Mutations in a minibinder against cytosine deaminase

A tyrosine on one strand of cytosine deaminase, the target, is a focal point of the binding site: the starting 69-residue minibinder meets it with both a helix and a strand. All structures and binding effects described here are inferred by computation, and none is observed experimentally.

Target sequence: MRRARFWAGGHNQRIQKSSPTLHAEIAALEGAGRQKADVYRTATLYTTLSPCSMCTGAILLYKIPRVVVGENVNFKGDEDLLRDRGVEVIIVDDQDCKDLMRRFIEERPEEWNEDIGEAA

Starting binder sequence: MDELKKLAIRIIRRFFKIAKKLLGNGVVGVYVYLSPFQIVILYFDPDESDDPRDLDELREEVEEAIEEQ

Predicted complex (target, then binder):
Amino acid sequence: MRRARFWAGGHNQRIQKSSPTLHAEIAALEGAGRQKADVYRTATLYTTLSPCSMCTGAILLYKIPRVVVGENVNFKGDEDLLRDRGVEVIIVDDQDCKDLMRRFIEERPEEWNEDIGEAA
Amino acid sequence: MDELKKLAIRIIRRFFKIAKKLLGNGVVGVYVYLSPFQIVILYFDPDESDDPRDLDELREEVEEAIEEQ
Repeated sequence: MRRARFWAGGHNQRIQKSSPTLHAEIAALEGAGRQKADVYRTATLYTTLSPCSMCTGAILLYKIPRVVVGENVNFKGDEDLLRDRGVEVIIVDDQDCKDLMRRFIEERPEEWNEDIGEAA
Repeated sequence: MDELKKLAIRIIRRFFKIAKKLLGNGVVGVYVYLSPFQIVILYFDPDESDDPRDLDELREEVEEAIEEQ
């Protein structure tokens, strides 16, 4: 089990599934499926955007040891909490990740506000 | 090829380069799904794989999945 090769991915599915919780990190965990705790502890989570508090909770619950973050300019989540709890957080500051998110925010601002729990 | 697909592929290649540096020759899993809102998730399982072919094969698999969206 510790040596089993295993990967999962996802994207935000709030709209596609009318889900209040399916940020990409959560969708990726759903794709990984039900695993023993040891499996999550071998993981590195790569995400284009700094994880929000909901996704940070999942990372902490399963003790995922490392998170690689594409950018934290369009949104900065709970990176400090992750580091305080011993999670290695690496910020790439990747321009393509910034462009991806900026385009979404400009094209769909109401969906973005819903995604981060804002009224407008 | 869509501009979004090109962007996603560049991001994926960047993440795989980082994974190679962090894990040496370790194996890294990556999926990227294109929609108006995308987050790339990589999940790595064994630290003990030193075979770079597994990483390149996975990258190609992910890029193919992006192209099919």

The tyrosine is target Y46, and binder F15, A19 and V28 lie against it. The binder's first helix also covers target L100 and forms salt bridges to target D94 and D96. Every mutation is in the binder and is made on the incumbent, the best design so far.

Trial 1. D51R reverses the charge of a loop residue that has no steady contact with the target. Carrying it, the binder is predicted to interact more weakly than the incumbent. The variant cannot be placed on the target with confidence, and the contacts do not explain the decline.

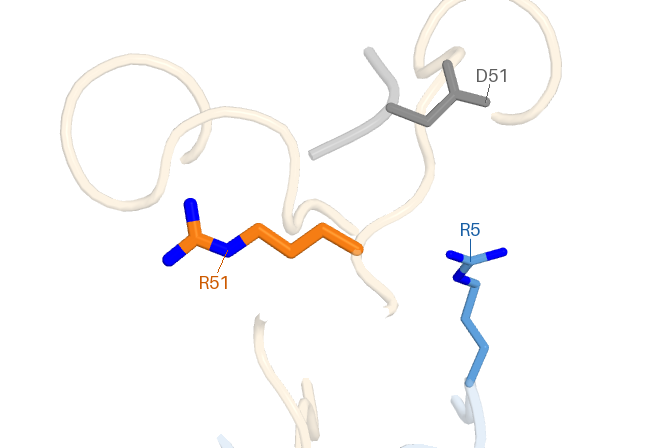
D51R laid onto the earlier design's pose near target R5, with the old side chain gray, the new one orange and target residues blue. The close-ups each come from a single predicted structure, whose polar contacts are dashed; only those that persist from model to model count as bonds in the text.

Trial 2. E3I, I11V and E61I are combined. I11 sits against target D96, C97 and L100, while E3 and E61 only graze target R103 and W7, respectively. With these mutations, engagement will likely be impaired. No reliable pose emerges. Shortening I11 may loosen the helix's hydrophobic contact, but its effect is not isolated.

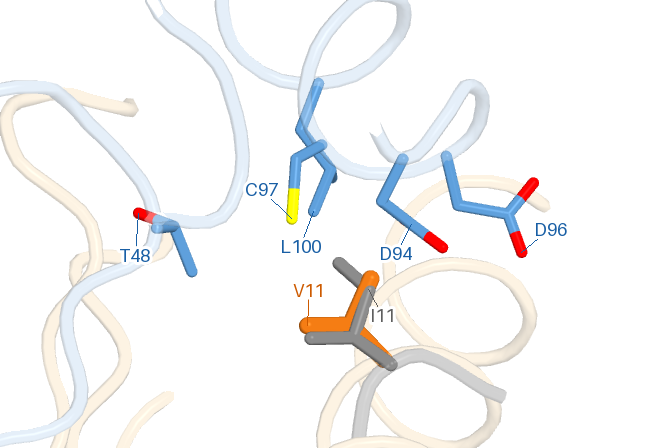
I11V with target T48, D94, D96, C97 and L100.

Trial 3. L42Q puts a polar side chain on the second strand, where leucine brushes target T44 and L45. Under this mutation, predicted binding is essentially unaffected, and the incumbent stays. The glutamine makes only glancing contact with target W7, A8 and T44. In this design, the leucine probably has little packing to lose.

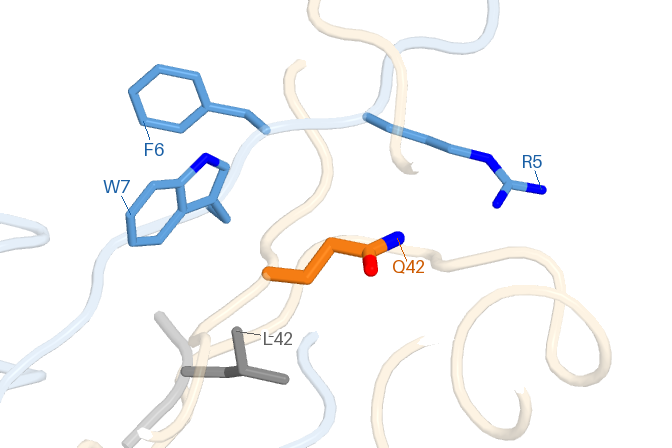
L42Q with target R5, F6 and W7, the old binder laid onto the new pose.

Trial 4. Y31E, I39V and P46A alter both strands and a loop. Y31 rests on target W7 and G9, and P46 on target R3, A4 and R5; I39 skims target G10, A24, T47 and T48. Set against the incumbent, the variant shows inferior computed binding. Its pose is uncertain. Trading an aromatic ring for a charge beside target W7 is one possible cause, though the other mutations may contribute.

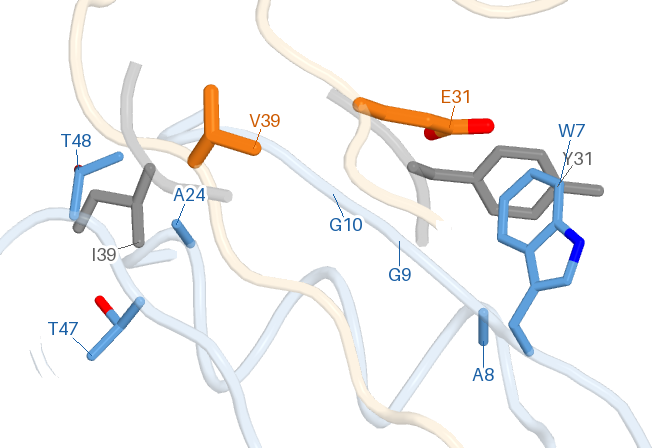
I39V and Y31E with target W7, A8, G9, G10, A24, T47 and T48.

Trial 5. Y33A, I41L and E61R are made together. Y33 contacts target H11, I41 shares backbone hydrogen bonding with target Y46, and E61 grazes target W7. The resulting interaction is predicted to roughly match the incumbent's, and the mutations are not kept. The pose shifts: A33 meets target A24, E25 and T47 and pairs with the backbone of target Y46 and T48. L41 moves to target G9 and G10, and R61 has no steady partner. The first strand appears to take over the second's role without net benefit.

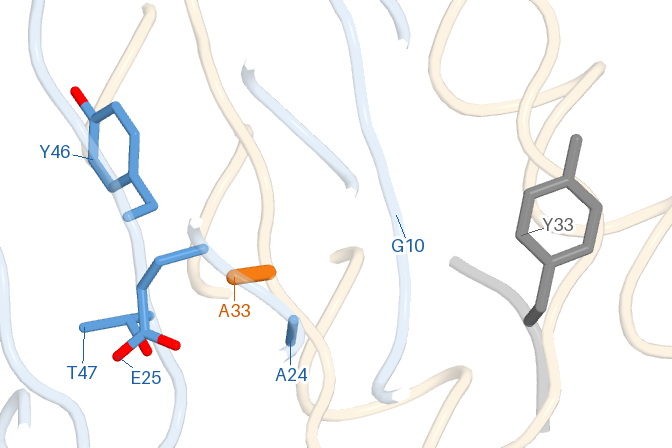
Y33A with target G10, A24, E25, Y46 and T47, the old binder laid onto the new pose.

Trial 6. F15L, P36D and E61V are combined. F15 nestles against target Y46, T47, T48 and G70, P36 rests on target F104, and E61 lightly touches target W7. If the binder takes on these mutations, its engagement will likely be severely impaired. No dependable pose is found. Leucine may underfill the phenylalanine's site, and aspartate is a poor partner for an aromatic ring, but these explanations cannot be separated.

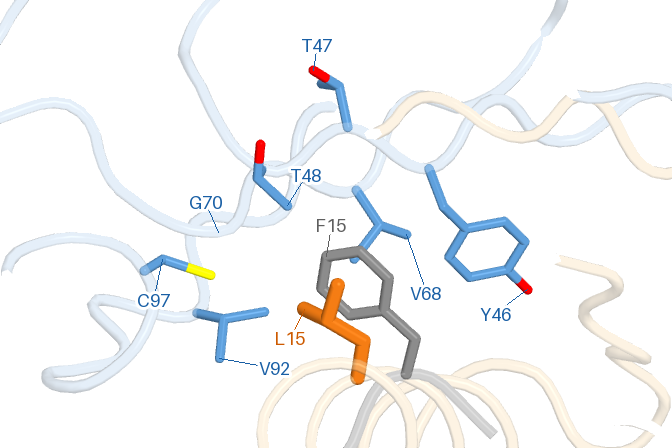
F15L with target Y46, T47, T48, V68, G70, V92 and C97.

Trial 7. Y43I replaces a second-strand tyrosine that makes only marginal contact with target F6, A43 and T44. Under this mutation, modelled binding is far better, and the variant becomes the incumbent. I43 lies against target Y46 and hydrogen-bonds backbone to backbone with target T44. Elsewhere, binder V30 pairs with the backbone of target R5 and binder I18 reaches target V68, while binder L4 leaves target R103. Isoleucine is compact, β-branched and well suited to strands, so it probably lets the binder seat more closely along the target's strand.

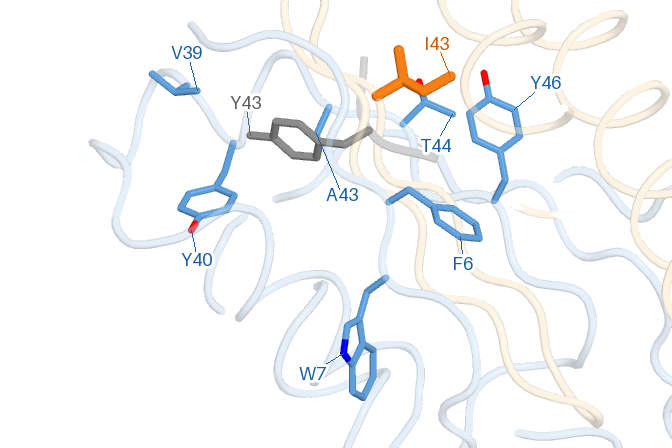
Y43I with target F6, W7, V39, Y40, A43, T44 and Y46.

Trial 8. V32I, I39L and F44V all fall on strands. V32 contacts target F6 and pairs with the backbone of target W7, I39 touches and hydrogen-bonds to target T48, and F44 sits among target A32, V39, Y40 and A43. Compared with the incumbent, the variant is predicted to be an inferior binder. I32 and L39 preserve their contacts, whereas V44 retains only target V39. The lost aromatic packing is the likeliest cause, although it is not tested alone here.

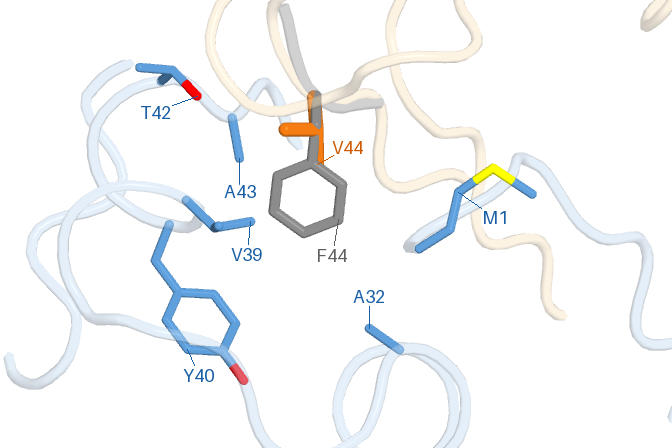
F44V with target M1, A32, V39, Y40, T42 and A43.

Trial 9. V32A trims the first-strand valine that touches target F6 and pairs with target W7. Carrying it, the binder forms a computed interaction about equal to that of the incumbent, which is retained. The alanine loses target F6 but keeps the backbone bond to target W7, suggesting that the main chain matters more here than the side chain.

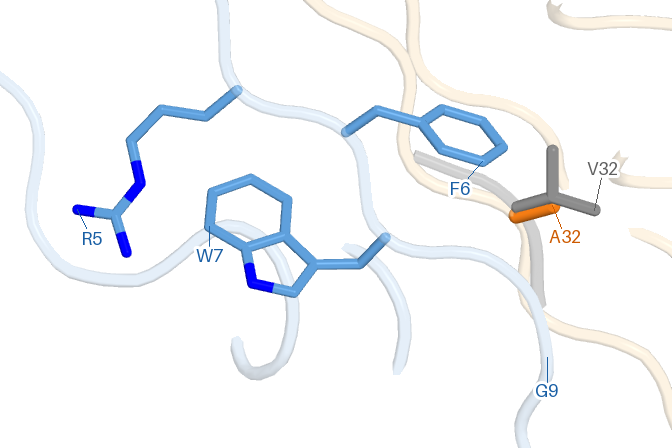
V32A with target R5, F6, W7 and G9.

Trial 10. L34F enlarges a first-strand residue in light contact with target W7, G9 and G10. With it, engagement will likely be preserved, and the incumbent stands. The phenylalanine merely skims target G9 and G10. Glycines offer no side chain to interlock with, which may be why the added bulk brings no clear gain.

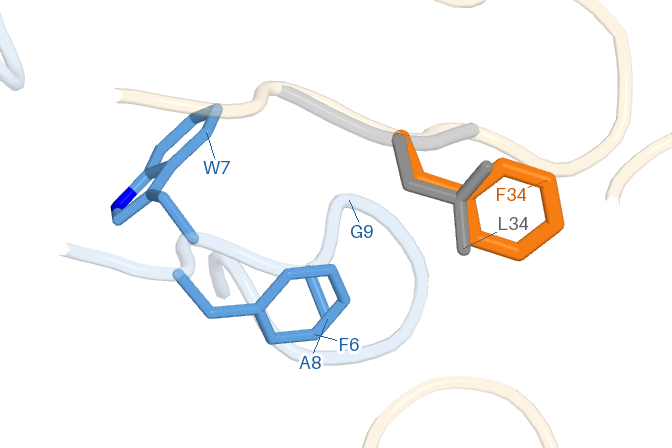
L34F with target F6, W7, A8 and G9.

Trial 11. L42T revisits a leucine that, in the current incumbent, is seated against target L29 and L45. Under this mutation, predicted binding is worse. The threonine only brushes target A28, A43, T44 and L45, and binder F15 loses target G70. A short, polar side chain probably cannot fill this hydrophobic patch. Glutamine was tolerated in trial 3, but in a design where the leucine was hardly engaged.

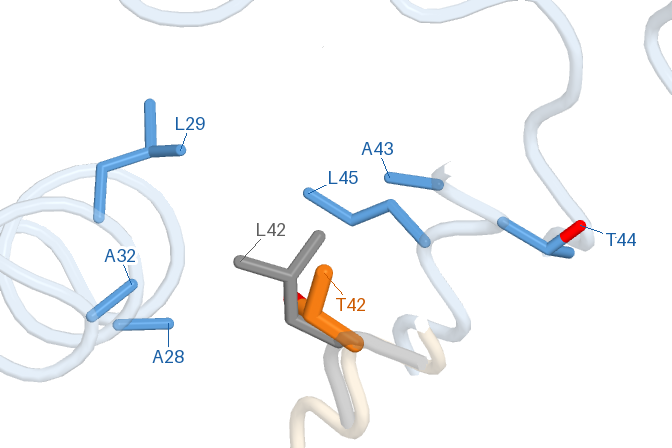
L42T with target A28, L29, A32, A43, T44 and L45.

Trial 12. V30L lengthens a first-strand residue that touches target A4 and pairs with the backbone of target R5. Set against the incumbent, the variant is indistinguishable in computed binding and is not adopted. The leucine loses that pairing and only grazes target A4, R5 and F6, while binder P46 gains target T42. These changes may offset each other.

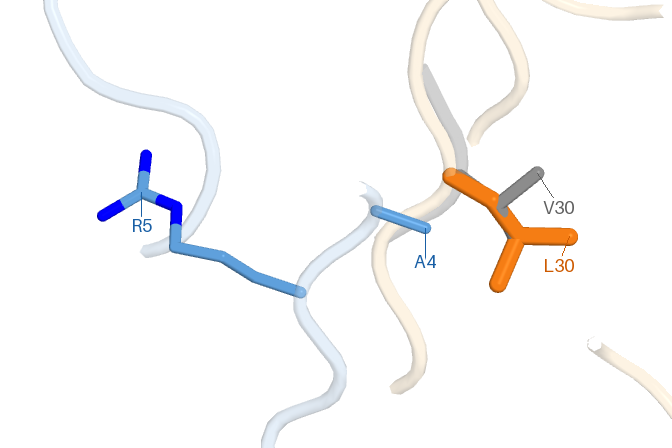
V30L with target A4 and R5.

Trial 13. L42I changes the branching of the side chain that rests on target L29 and L45. Carrying it, the binder is predicted to interact about as strongly as the incumbent, which remains in place. The isoleucine keeps both partners and adds target A28. Together with trial 11, this suggests that size and hydrophobicity count for more here than exact shape.

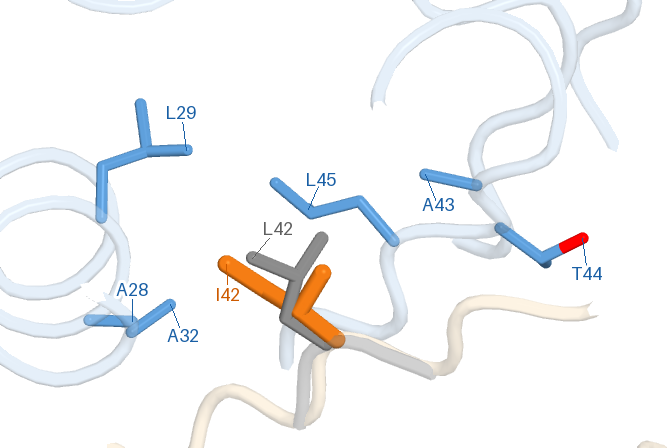
L42I with target A28, L29, A32, A43, T44 and L45.

Trial 14. Y33A, L34I and P52G are combined. Y33 spreads across target W7, G10, H11, A24, A27 and A28 and hydrogen-bonds to the backbone of target H11 and N12. L34 skims target W7, G9 and G10, and P52 has no steady contact. With these mutations, engagement will likely be enhanced, and the variant becomes the incumbent. A33 fits against target A24, A27 and A28, I34 pairs with the backbone of target G9 and H11, and G52 remains unengaged. Nearby, binder S35, P36 and F37 gain target N12, F104 and W112, respectively. Removing the ring and adding a β-branched neighbor may draw the strand closer, but no single mutation can be credited; Y33A also appeared in trial 5, in a different context and without a gain.

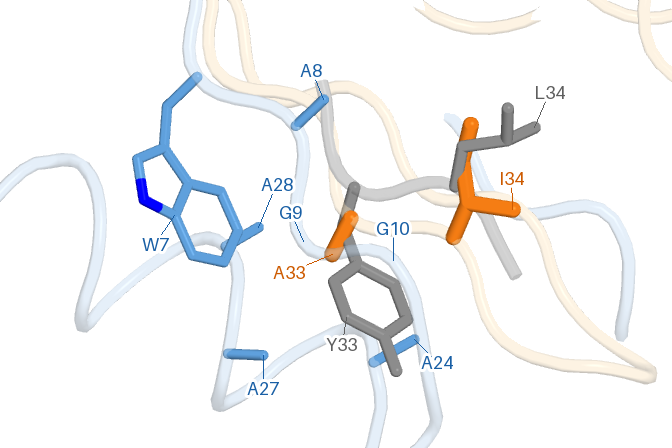
Y33A and L34I with target W7, A8, G9, G10, A24, A27 and A28.

Trial 15. F44R places a charge at the end of the second strand, where the ring lies among target A32, Q35, V39, Y40 and A43. Under this mutation, modelled binding is far worse. The arginine keeps only target V39, and binder I34 loses its backbone bond to target H11. Since valine gave up similar contacts in trial 8, this largely nonpolar pocket appears to need a broad hydrophobic side chain.

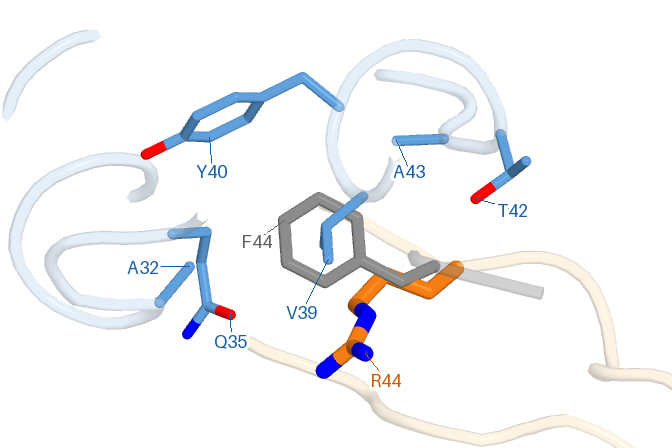
F44R with target A32, Q35, V39, Y40, T42 and A43.

Trial 16. I43Y, D45S and V62L are made together. I43 touches target Y46 and pairs with target T44, D45 hydrogen-bonds through its backbone to target T42, and V62, on the second helix, contacts target F6. Compared with the incumbent, the variant is far inferior in predicted binding. The pose shifts, and Y43 keeps the pairing with target T44 but loses target Y46. S45 only grazes target T42, and L62 disengages. The result agrees with the preference for isoleucine in trial 7, though all three mutations may contribute.

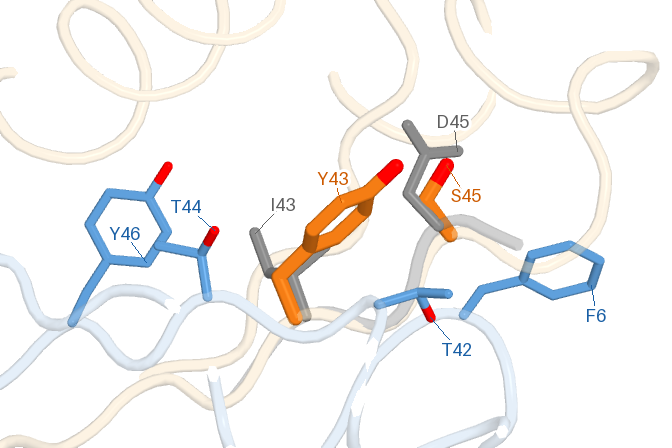
I43Y and D45S with target F6, T42, T44 and Y46.

The best design overall is that of trial 14, which carries Y33A, L34I, Y43I and P52G. Its modelled interface is confident, and it is predicted to bind far better than the starting design.

Final binder sequence: MDELKKLAIRIIRRFFKIAKKLLGNGVVGVYVAISPFQIVILIFDPDESDDGRDLDELREEVEEAIEEQ

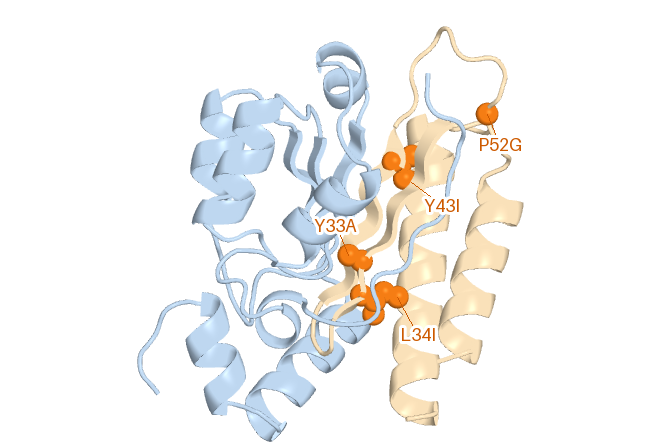
The whole final complex, with the target pale blue, the binder pale orange and the side chains that differ from the start shown as orange spheres.

For this target, the predictions favor a binder that pairs one strand with the backbone of target T44, Y46 and T48, and another with the stretch from target A4 to H11. The clearest side-chain preferences lie on the binder's second strand: isoleucine at 43 against target Y46, phenylalanine at 44 in the pocket by target V39 and Y40, and leucine or isoleucine at 42 against target L29 and L45. On the first strand, alanine at 33 and isoleucine at 34 are favored as part of a set that includes glycine at 52, while positions 30 and 32 tolerate modest changes in size.

The modelled interface also rests on hydrophobic binder residues I11, F15, P36 and F37, and on salt bridges from binder R10 and R14 to the target's acidic D94 and D96, though none of these is tested alone. The predictions argue against tyrosine at binder position 43, a small or charged residue at 44, threonine at 42 once that position is seated, and arginine at 51.